Substitutions in a minibinder against a DUF1844 domain-containing protein

The starting design was a helical minibinder of 93 residues, modelled with its second and third helices lying against a DUF1844 domain-containing protein from an Actinomycetes bacterium. All structures and binding effects described here were computed, and none was measured in an experiment.

Target: MTNIEETPQDEPFADGDEVDALRRELADADPGVVISNHCYGLFELAAVYLSEMPPRLNAAQVAIDALAALVETMGDRLGEAQVPLNEALAQLRLAWVQLSAVPSPDPKSGAATEGTSEVAPD

Starting design: MSEYEETLEELFDRLERLKEEVKERKKKEKDEKISVLITIALILVPLAEFQLRTFSKDNFPSMSDPSKDYKFYIFQNRIDFMERFLERILRRD

Predicted complex (target, then binder):
């Protein structure tokens, strides 16, 4: 029972070569570079939420908060990604505010947005 | 023509074309919501460019099978995301 292959193969799952290759690439990669890639994912997630009709402002805020936490905690450990990610974060926050001010096609959606603007500025 | 396997050069070319398209569209866009979303797309371009340059250089030469290089796949998906995002926000559907 010590082999991963012993699983009741419902999932022909990641073959051993692919998993090993991924593990080696992650182990060799600079952690700051790897984390910056995850930050891209959070930016894209926020962008998806903001692009919905109507915009999913509460969901976008969650993604923006997660991105902010990573960027702030990592700081200069992000290396050359630090500056562009901080700029991206600022633009996401601006976009969130701008989209929250645009009248929704549905009046109730606009009212709900106002009710959720109690969050901390940072 | 790397029909089956895009090269880094082709990815950079796609990014450059997206950058120009987004800049041109932003100048013309009057809708407030669309303009904000185009600004978000403008941010995605330099982020993808930076990631593509810094991350993929060290990994692509060491991998003989591009289909097993997750970093290259991530970069392709990011550019694909940008293209789909632009199509969606511009209401071309």
């Amino acid at each position: 029972m010590t082999n991963i292959e012993e699983t009741p193969q419902d999932e022909p799952f990641a073959d051993g070569d692919e998993v090993d290759a991924l593990r080696r690439e992650l182990a060799d990669a600079d952690p700051g570079v790897v984390i910056s890639n995850h930050c891209y994912g959070l930016f894209e997630l926020a962008a998806v939420y903001l692009s919905e009709m109507p915009p999913r402002l509460n969901a976008a805020q969650v993604a923006i908060d997660a991105l902010a936490a990573l960027v702030e905690t990592m700081g200069d450990r992000l290396g050359e990604a630090q500056v562009p990610l901080n700029e991206a974060l600022a633009q996401l926050r601006l976009a969130w505010v701008q989209l929250s001010a645009v009248p929704s096609p549905d009046p109730k959606s606009g009212a709900a947005t106002e009710g959720t603007s109690e969050v901390a500025p940072d | 023509m790397s029909e089956y396997e895009e090269t880094l050069e082709e990815l950079f070319d796609r990014l450059e074309r997206l950058k120009e398209e987004v800049k041109e569209r932003k100048k013309k866009e009057k809708d407030e919501k669309i303009s904000v979303l185009i600004t978000i797309a403008l941010i995605l371009v330099p982020l993808a460019e930076f990631q593509l340059r810094t991350f993929s250089k060290d990994n692509f030469p060491s991998m003989s099978d591009p289909s097993k290089d997750y970093k290259f796949y991530i970069f392709q998906n990011r550019i694909d995301f940008m293209e789909r995002f632009l199509e969606r926000i511009l209401r071309r559907d």

Along the binder's second helix, Val36, Leu37, Ile40, Ile43, Leu44 and Leu47 covered a largely nonpolar target surface that included Phe43, Ala47, Leu50, Ala88 and Ala95. The third helix made more polar contacts, with salt bridges from binder Lys71 to target Glu25 and from binder Arg78 to target Glu44. Each trial altered the working design, meaning the best binder so far, and was compared with it.

Trial 1 made R78M and F81L in the third helix. Arg78 had paired with target Glu44, hydrogen-bonded to Asn37 and packed on Tyr40, while Phe81 lay against target Glu44 and Val48. The result was a large predicted loss, with no reliable pose. Giving up polar anchoring and an aromatic ring together may have left this helix too little to hold.

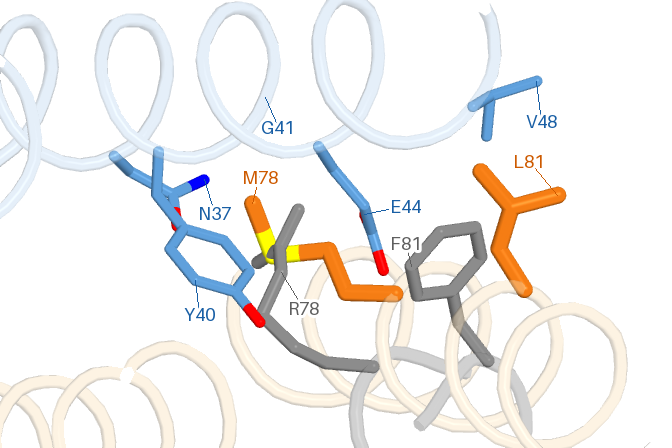
R78M and F81L near target Asn37, Tyr40, Glu44 and Val48, with old side chains in gray, new ones in orange and target residues in blue. Here and below, any dashes link polar atoms that lie close in one sampled model; some don't hold up in repeat predictions, and the text doesn't count them.

Trial 2 combined F81L with R88D, at a position that only grazed target Ser51. The modelled interaction got weaker. The binder shifted, Leu81 scarcely reached target Glu44 and Asp88 had no lasting contact. New packing on target Tyr40 and Val33 did not compensate, perhaps because leucine covered less surface than the ring had.

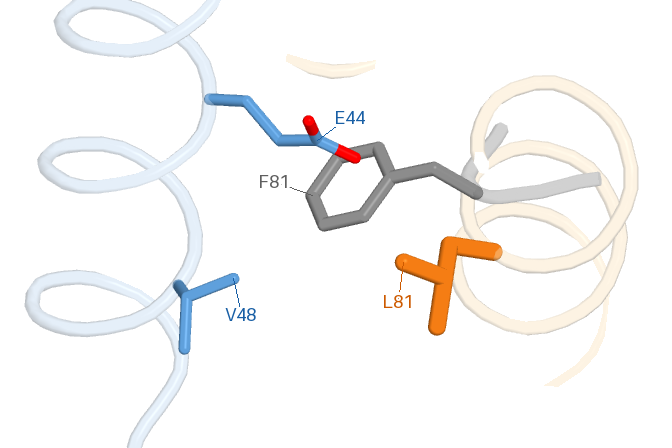
F81L beside target Glu44 and Val48.

Trial 3 introduced L37F, L47F and F81W. Leu37 had rested on target Leu50 and Ser51, Leu47 on target Tyr40, Phe43, Pro84 and Ala88, and Phe81 on target Glu44 and Val48. The modelled interface deteriorated sharply, and no placement was convincing. Each new side chain was larger, so crowding was a plausible cause.

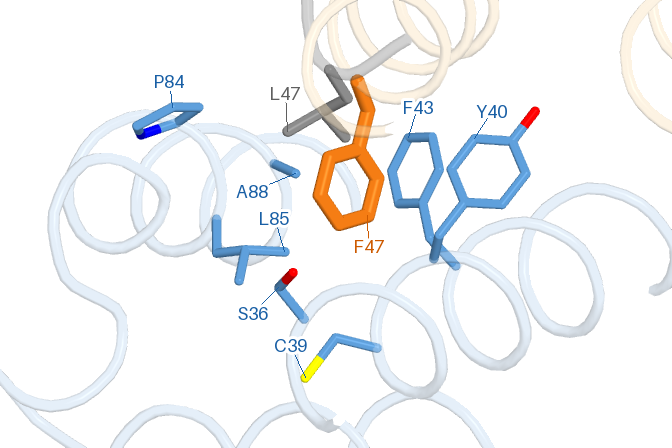
L47F among target Tyr40, Phe43, Pro84, Leu85 and Ala88.

In trial 4, L44M changed a contact with target Phe43, and F85L replaced the ring lying over target Ala47 and Ser51. The pair was expected to hurt badly. The model found no dependable arrangement, which suggested that shape mattered here as well as nonpolar character.

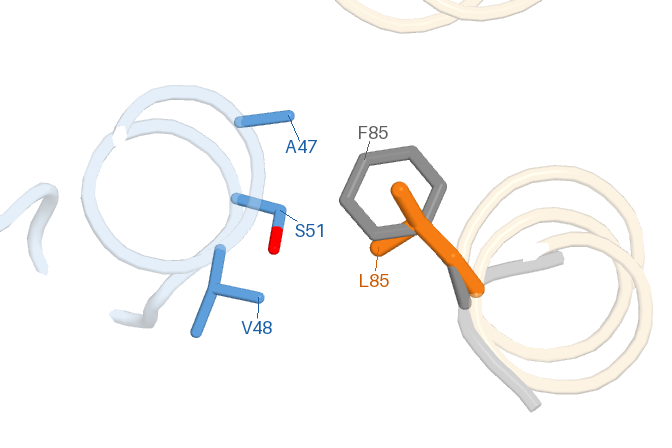
F85L near target Ala47, Val48 and Ser51.

Trial 5 joined F81L to E21R in the first helix and M63S in a loop. Phe81 had packed on target Glu44 and Val48, Met63 had brushed target Glu25, and Glu21 had no steady contact. A large predicted loss followed, and the pose became uncertain. Because F81L had done less harm in trial 2, its companions probably mattered too.

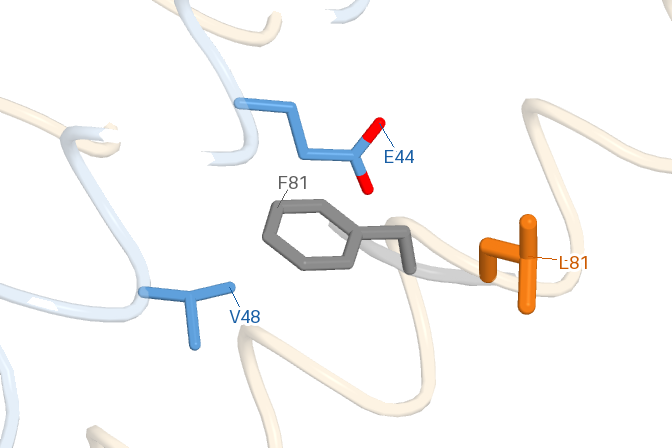
F81L with target Glu44 and Val48.

Trial 6 made K33R, where the second helix met target Leu99 and Val102, and S62M, at a loop position with no regular target contact. The modelled interface improved. In a shifted pose, Arg33 kept the Leu99 contact and Met62 packed on target Ala21 and Glu25. The backbones of binder Met62 and Met63 hydrogen-bonded to that glutamate, and binder Phe60 settled on target Ala29 and Val33. Engaging the loop may have supplied the gain, though neither substitution was tested alone. Both entered the working design.

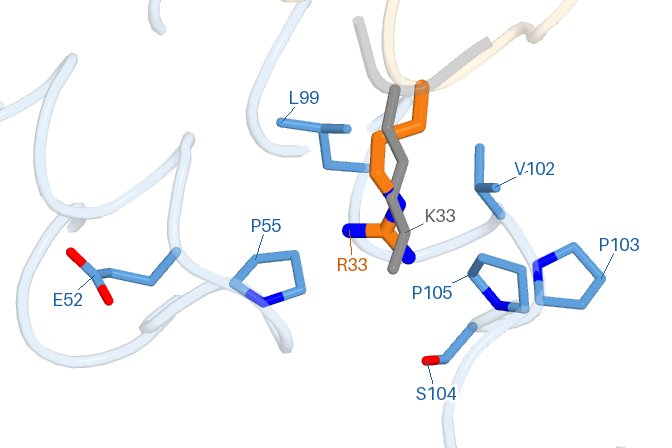
K33R near target Glu52, Pro55, Leu99 and Val102.

Trial 7 replaced aromatic rings through F60I, F75S and F81I. Phe60 had covered target Glu25, Ala29, Val33 and Val34, Phe75 had touched target Asn37, and Phe81 had packed on target Glu44 and Val48. The modelled interaction became much weaker. The binder moved, Ile60 and Ser75 made no steady contact, and Ile81 hardly met target Glu44. The loop's hydrogen bonds to target Glu25 vanished, and binder Asp69 came near that like charge. Lost packing and repulsion could both have contributed.

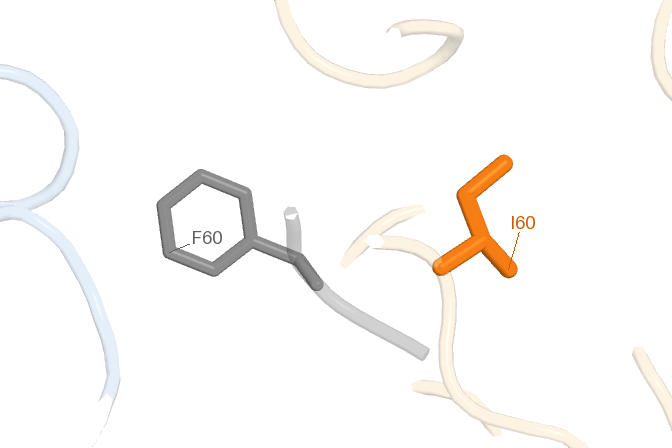
F60I, with the old binder laid onto the new pose and no target residue near enough to draw.

Trial 8 comprised M62H, F85Q and R92V. Met62 had contacted target Ala21 and Glu25, Phe85 had covered target Ala47 and Ser51, and Arg92 had no steady partner. These were expected to hurt greatly, and no trustworthy pose emerged. Polar glutamine may have been a poor cover for the target's alanine, but its effect could not be separated from the others.

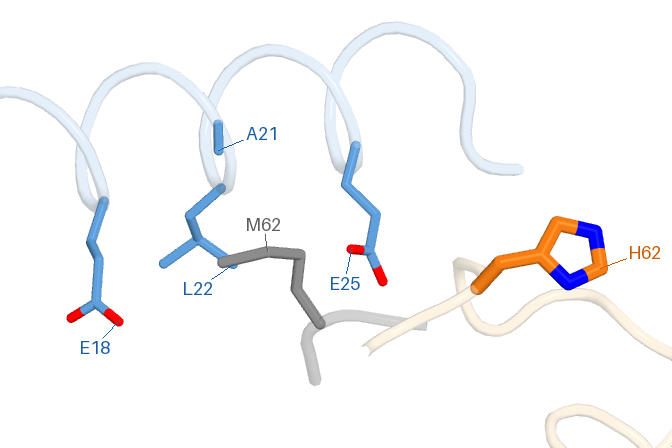
M62H near target Ala21, Leu22 and Glu25, with the variant laid onto the earlier design's pose.

Trial 9 brought together F60I, Y73F and R78L. Phe60 lay on the target patch around Val33, Tyr73 had no steady contact, and Arg78 engaged target Asn37, Tyr40 and Glu44. This was a predicted gain. Leu78 packed on target Tyr40, while Ile60 and Phe73 formed no lasting contacts. As the pose shifted, binder Tyr70 moved onto target Val33 and Val34, and binder Gln51 switched its hydrogen bond from target Asn37 to Tyr40. The new seating apparently outweighed the lost salt bridge, with Tyr70 taking over surface that Phe60 had left. All three substitutions were carried forward.

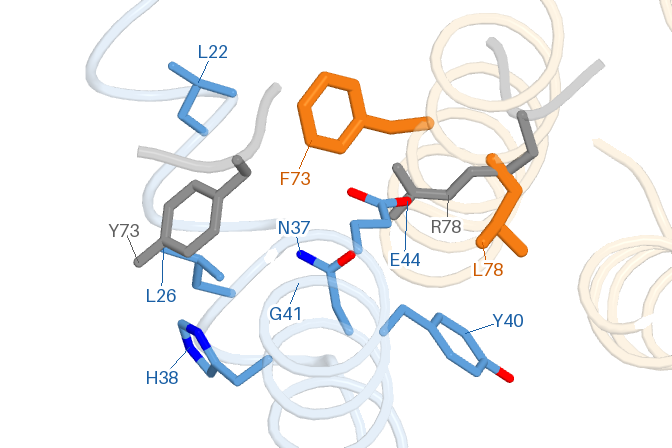
R78L and Y73F, with target Leu22, Leu26, Asn37, Tyr40 and Glu44.

Trial 10 made Q51E, D65Q and L78R. Gln51 had hydrogen-bonded to target Tyr40, Leu78 had packed on the same ring, and Asp65 had no regular partner. The modelled interface deteriorated. Arg78 regained its bonds to target Asn37 and Glu44, but Glu51 kept only the packing on Tyr40, and binder Tyr70 left target Val33, Val34 and Asn37. The restored salt bridge seemed to be worth less than the contacts given up.

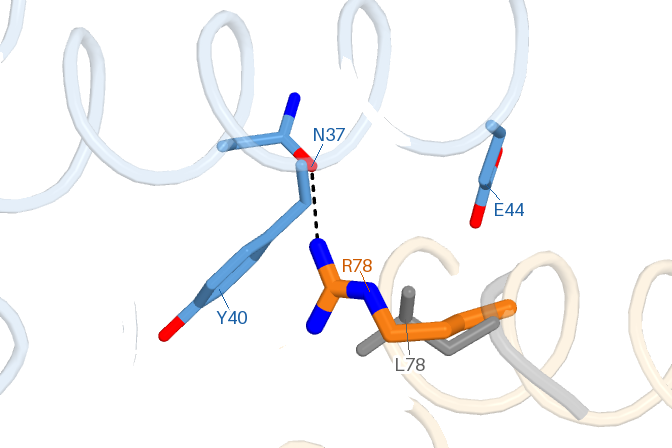
L78R beside target Asn37, Tyr40 and Glu44.

In trial 11, I74Q and F81R changed third-helix residues that had packed on target Asn37 and Tyr40, and on target Glu44, Ala47 and Val48, respectively. The predicted loss was large. Gln74 hydrogen-bonded to target Asn37 and Arg81 formed a salt bridge with target Glu44, yet their nonpolar contacts shrank. Binder Gln51 lost its hydrogen bond and Tyr70 left the target valines. Polar pairs, which must compete with water, were probably a poor exchange for buried surface.

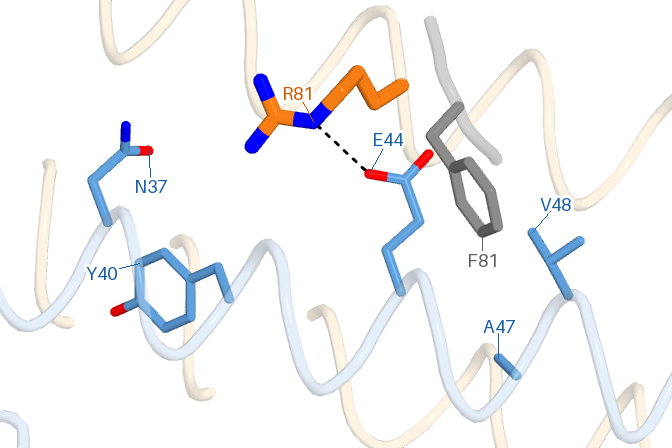
F81R near target Glu44, Ala47 and Val48.

Trial 12 applied I40V and L47I to the second helix. Ile40 had reached target Phe43, Ala47, Leu50 and Ala95, and Leu47 had reached target Tyr40, Pro84, Leu85 and Ala88. The changes were expected to hurt. Val40 retained only target Phe43, Ile47 kept target Tyr40 and Pro84, and binder Phe50 lost target Ala81. Shortening one side chain and moving the other's branch toward the backbone likely left gaps.

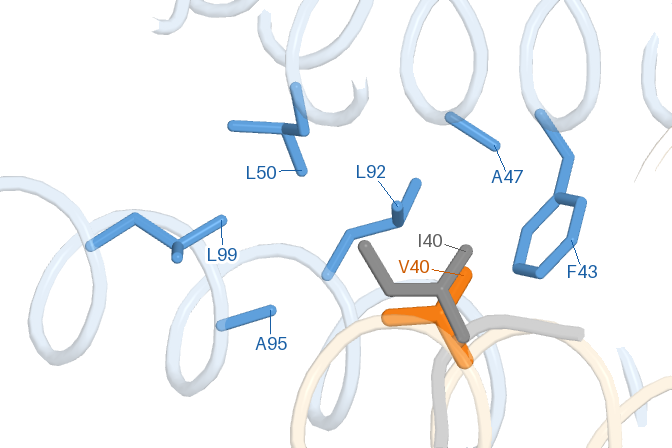
I40V among target Phe43, Ala47, Leu50 and Ala95.

Trial 13 paired F12L, in the first helix and without steady target contact, with F85M, over target Ala47 and Ser51. The modelled interaction got far weaker, leaving the binder's placement unresolved. Flexible methionine may not have replaced the flat ring, and F12L could have disturbed the binder's own fold.

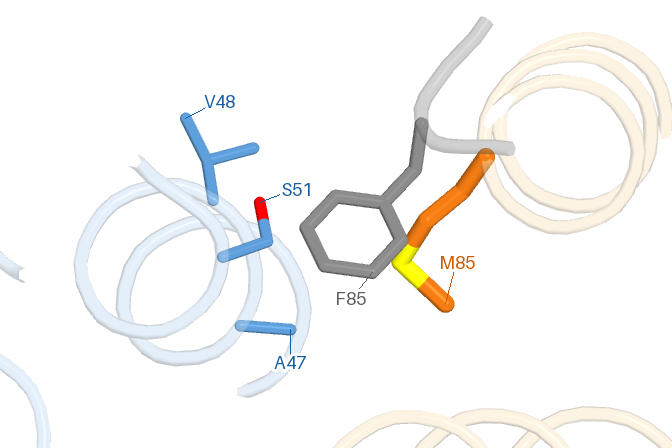
F85M near target Ala47, Val48 and Ser51.

Trial 14 made E32K, L78R and F85M. Glu32 had skimmed target Val102, Leu78 had rested on target Tyr40, and Phe85 on target Ala47 and Ser51. The modelled interface deteriorated severely. Lys32 remained marginal, Arg78 again bonded to target Asn37 and Glu44, and Met85 kept only target Ala47. Binder Arg33 gained contacts with target Glu52 and Pro55, but binder Gln51 and Tyr70 lost their holds on target Tyr40 and the valines. As in trial 10, the returning arginine may have favored a poorer seating.

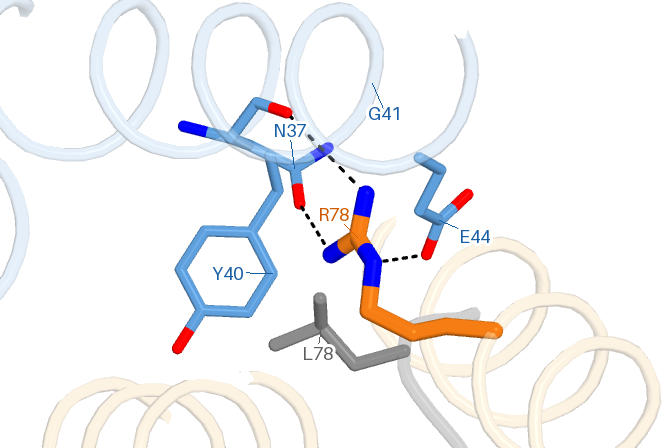
L78R with target Asn37, Tyr40, Gly41 and Glu44.

Trial 15 tested L37I, L44F and L78Y, at leucines that had touched target Leu50 and Ser51, target Phe43, and target Tyr40, in that order. The combination brought a large predicted loss and no credible pose. The added rings may have been too bulky beside the target's own aromatic residues.

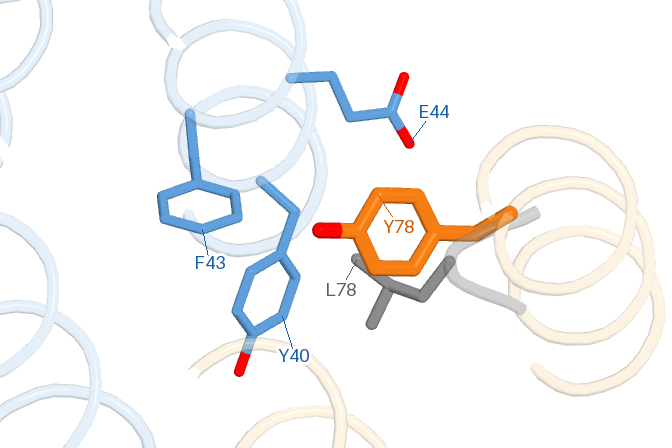
L78Y near target Tyr40, Phe43 and Glu44.

Trial 16 consisted of L37A, P66K and I89F. Leu37 had packed on target Leu50 and Ser51, Pro66 had no stable contact, and Ile89 lightly touched target Ser51. The set was expected to hurt considerably, and the binder could not be placed reliably. Alanine would have removed most of the packing at position 37, although no contacts were available to confirm the cause.

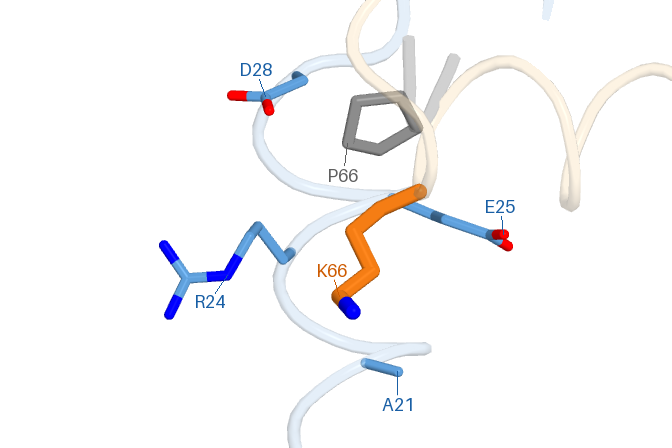
P66K near target Ala21, Arg24, Glu25 and Asp28, with the variant laid onto the earlier design's pose.

The best design overall came from trial 9 and carried K33R, F60I, S62M, Y73F and R78L. Its interface was modelled with confidence, and it was predicted to bind far better than the starting design.

Final design: MSEYEETLEELFDRLERLKEEVKERKKKEKDERISVLITIALILVPLAEFQLRTFSKDNIPMMSDPSKDYKFFIFQNLIDFMERFLERILRRD

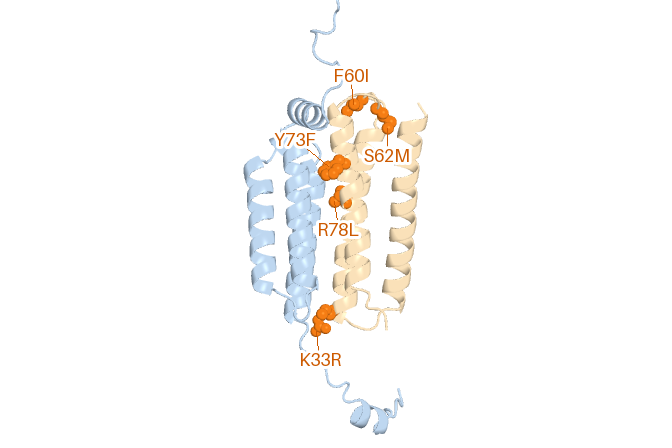
The whole final complex, with the target in pale blue, the binder in pale orange and side chains that differ from the start as orange spheres.

For this target, the predictions favored closely fitted nonpolar packing. On the binder's second helix, that meant leucine at 37, 44 and 47 and isoleucine at 40, supported by Val36, Ile43 and Phe50, across the surface around target Phe43. On the third helix, it meant Ile74 and Leu78 against target Tyr40, and phenylalanine at 81 and 85 over target Ala47, Val48 and Ser51. The favored polar contacts came from side chains that also packed: binder Gln51 on target Tyr40, and binder Tyr70 bonding to target Asn37 while covering Val33 and Val34.

The predictions disfavored replacing binder Phe81 or Phe85, resizing the second helix's aliphatic contacts, and trading packing for a salt bridge to target Glu44. Because substitutions always came in groups, these preferences were better supported as a pattern than at any single position.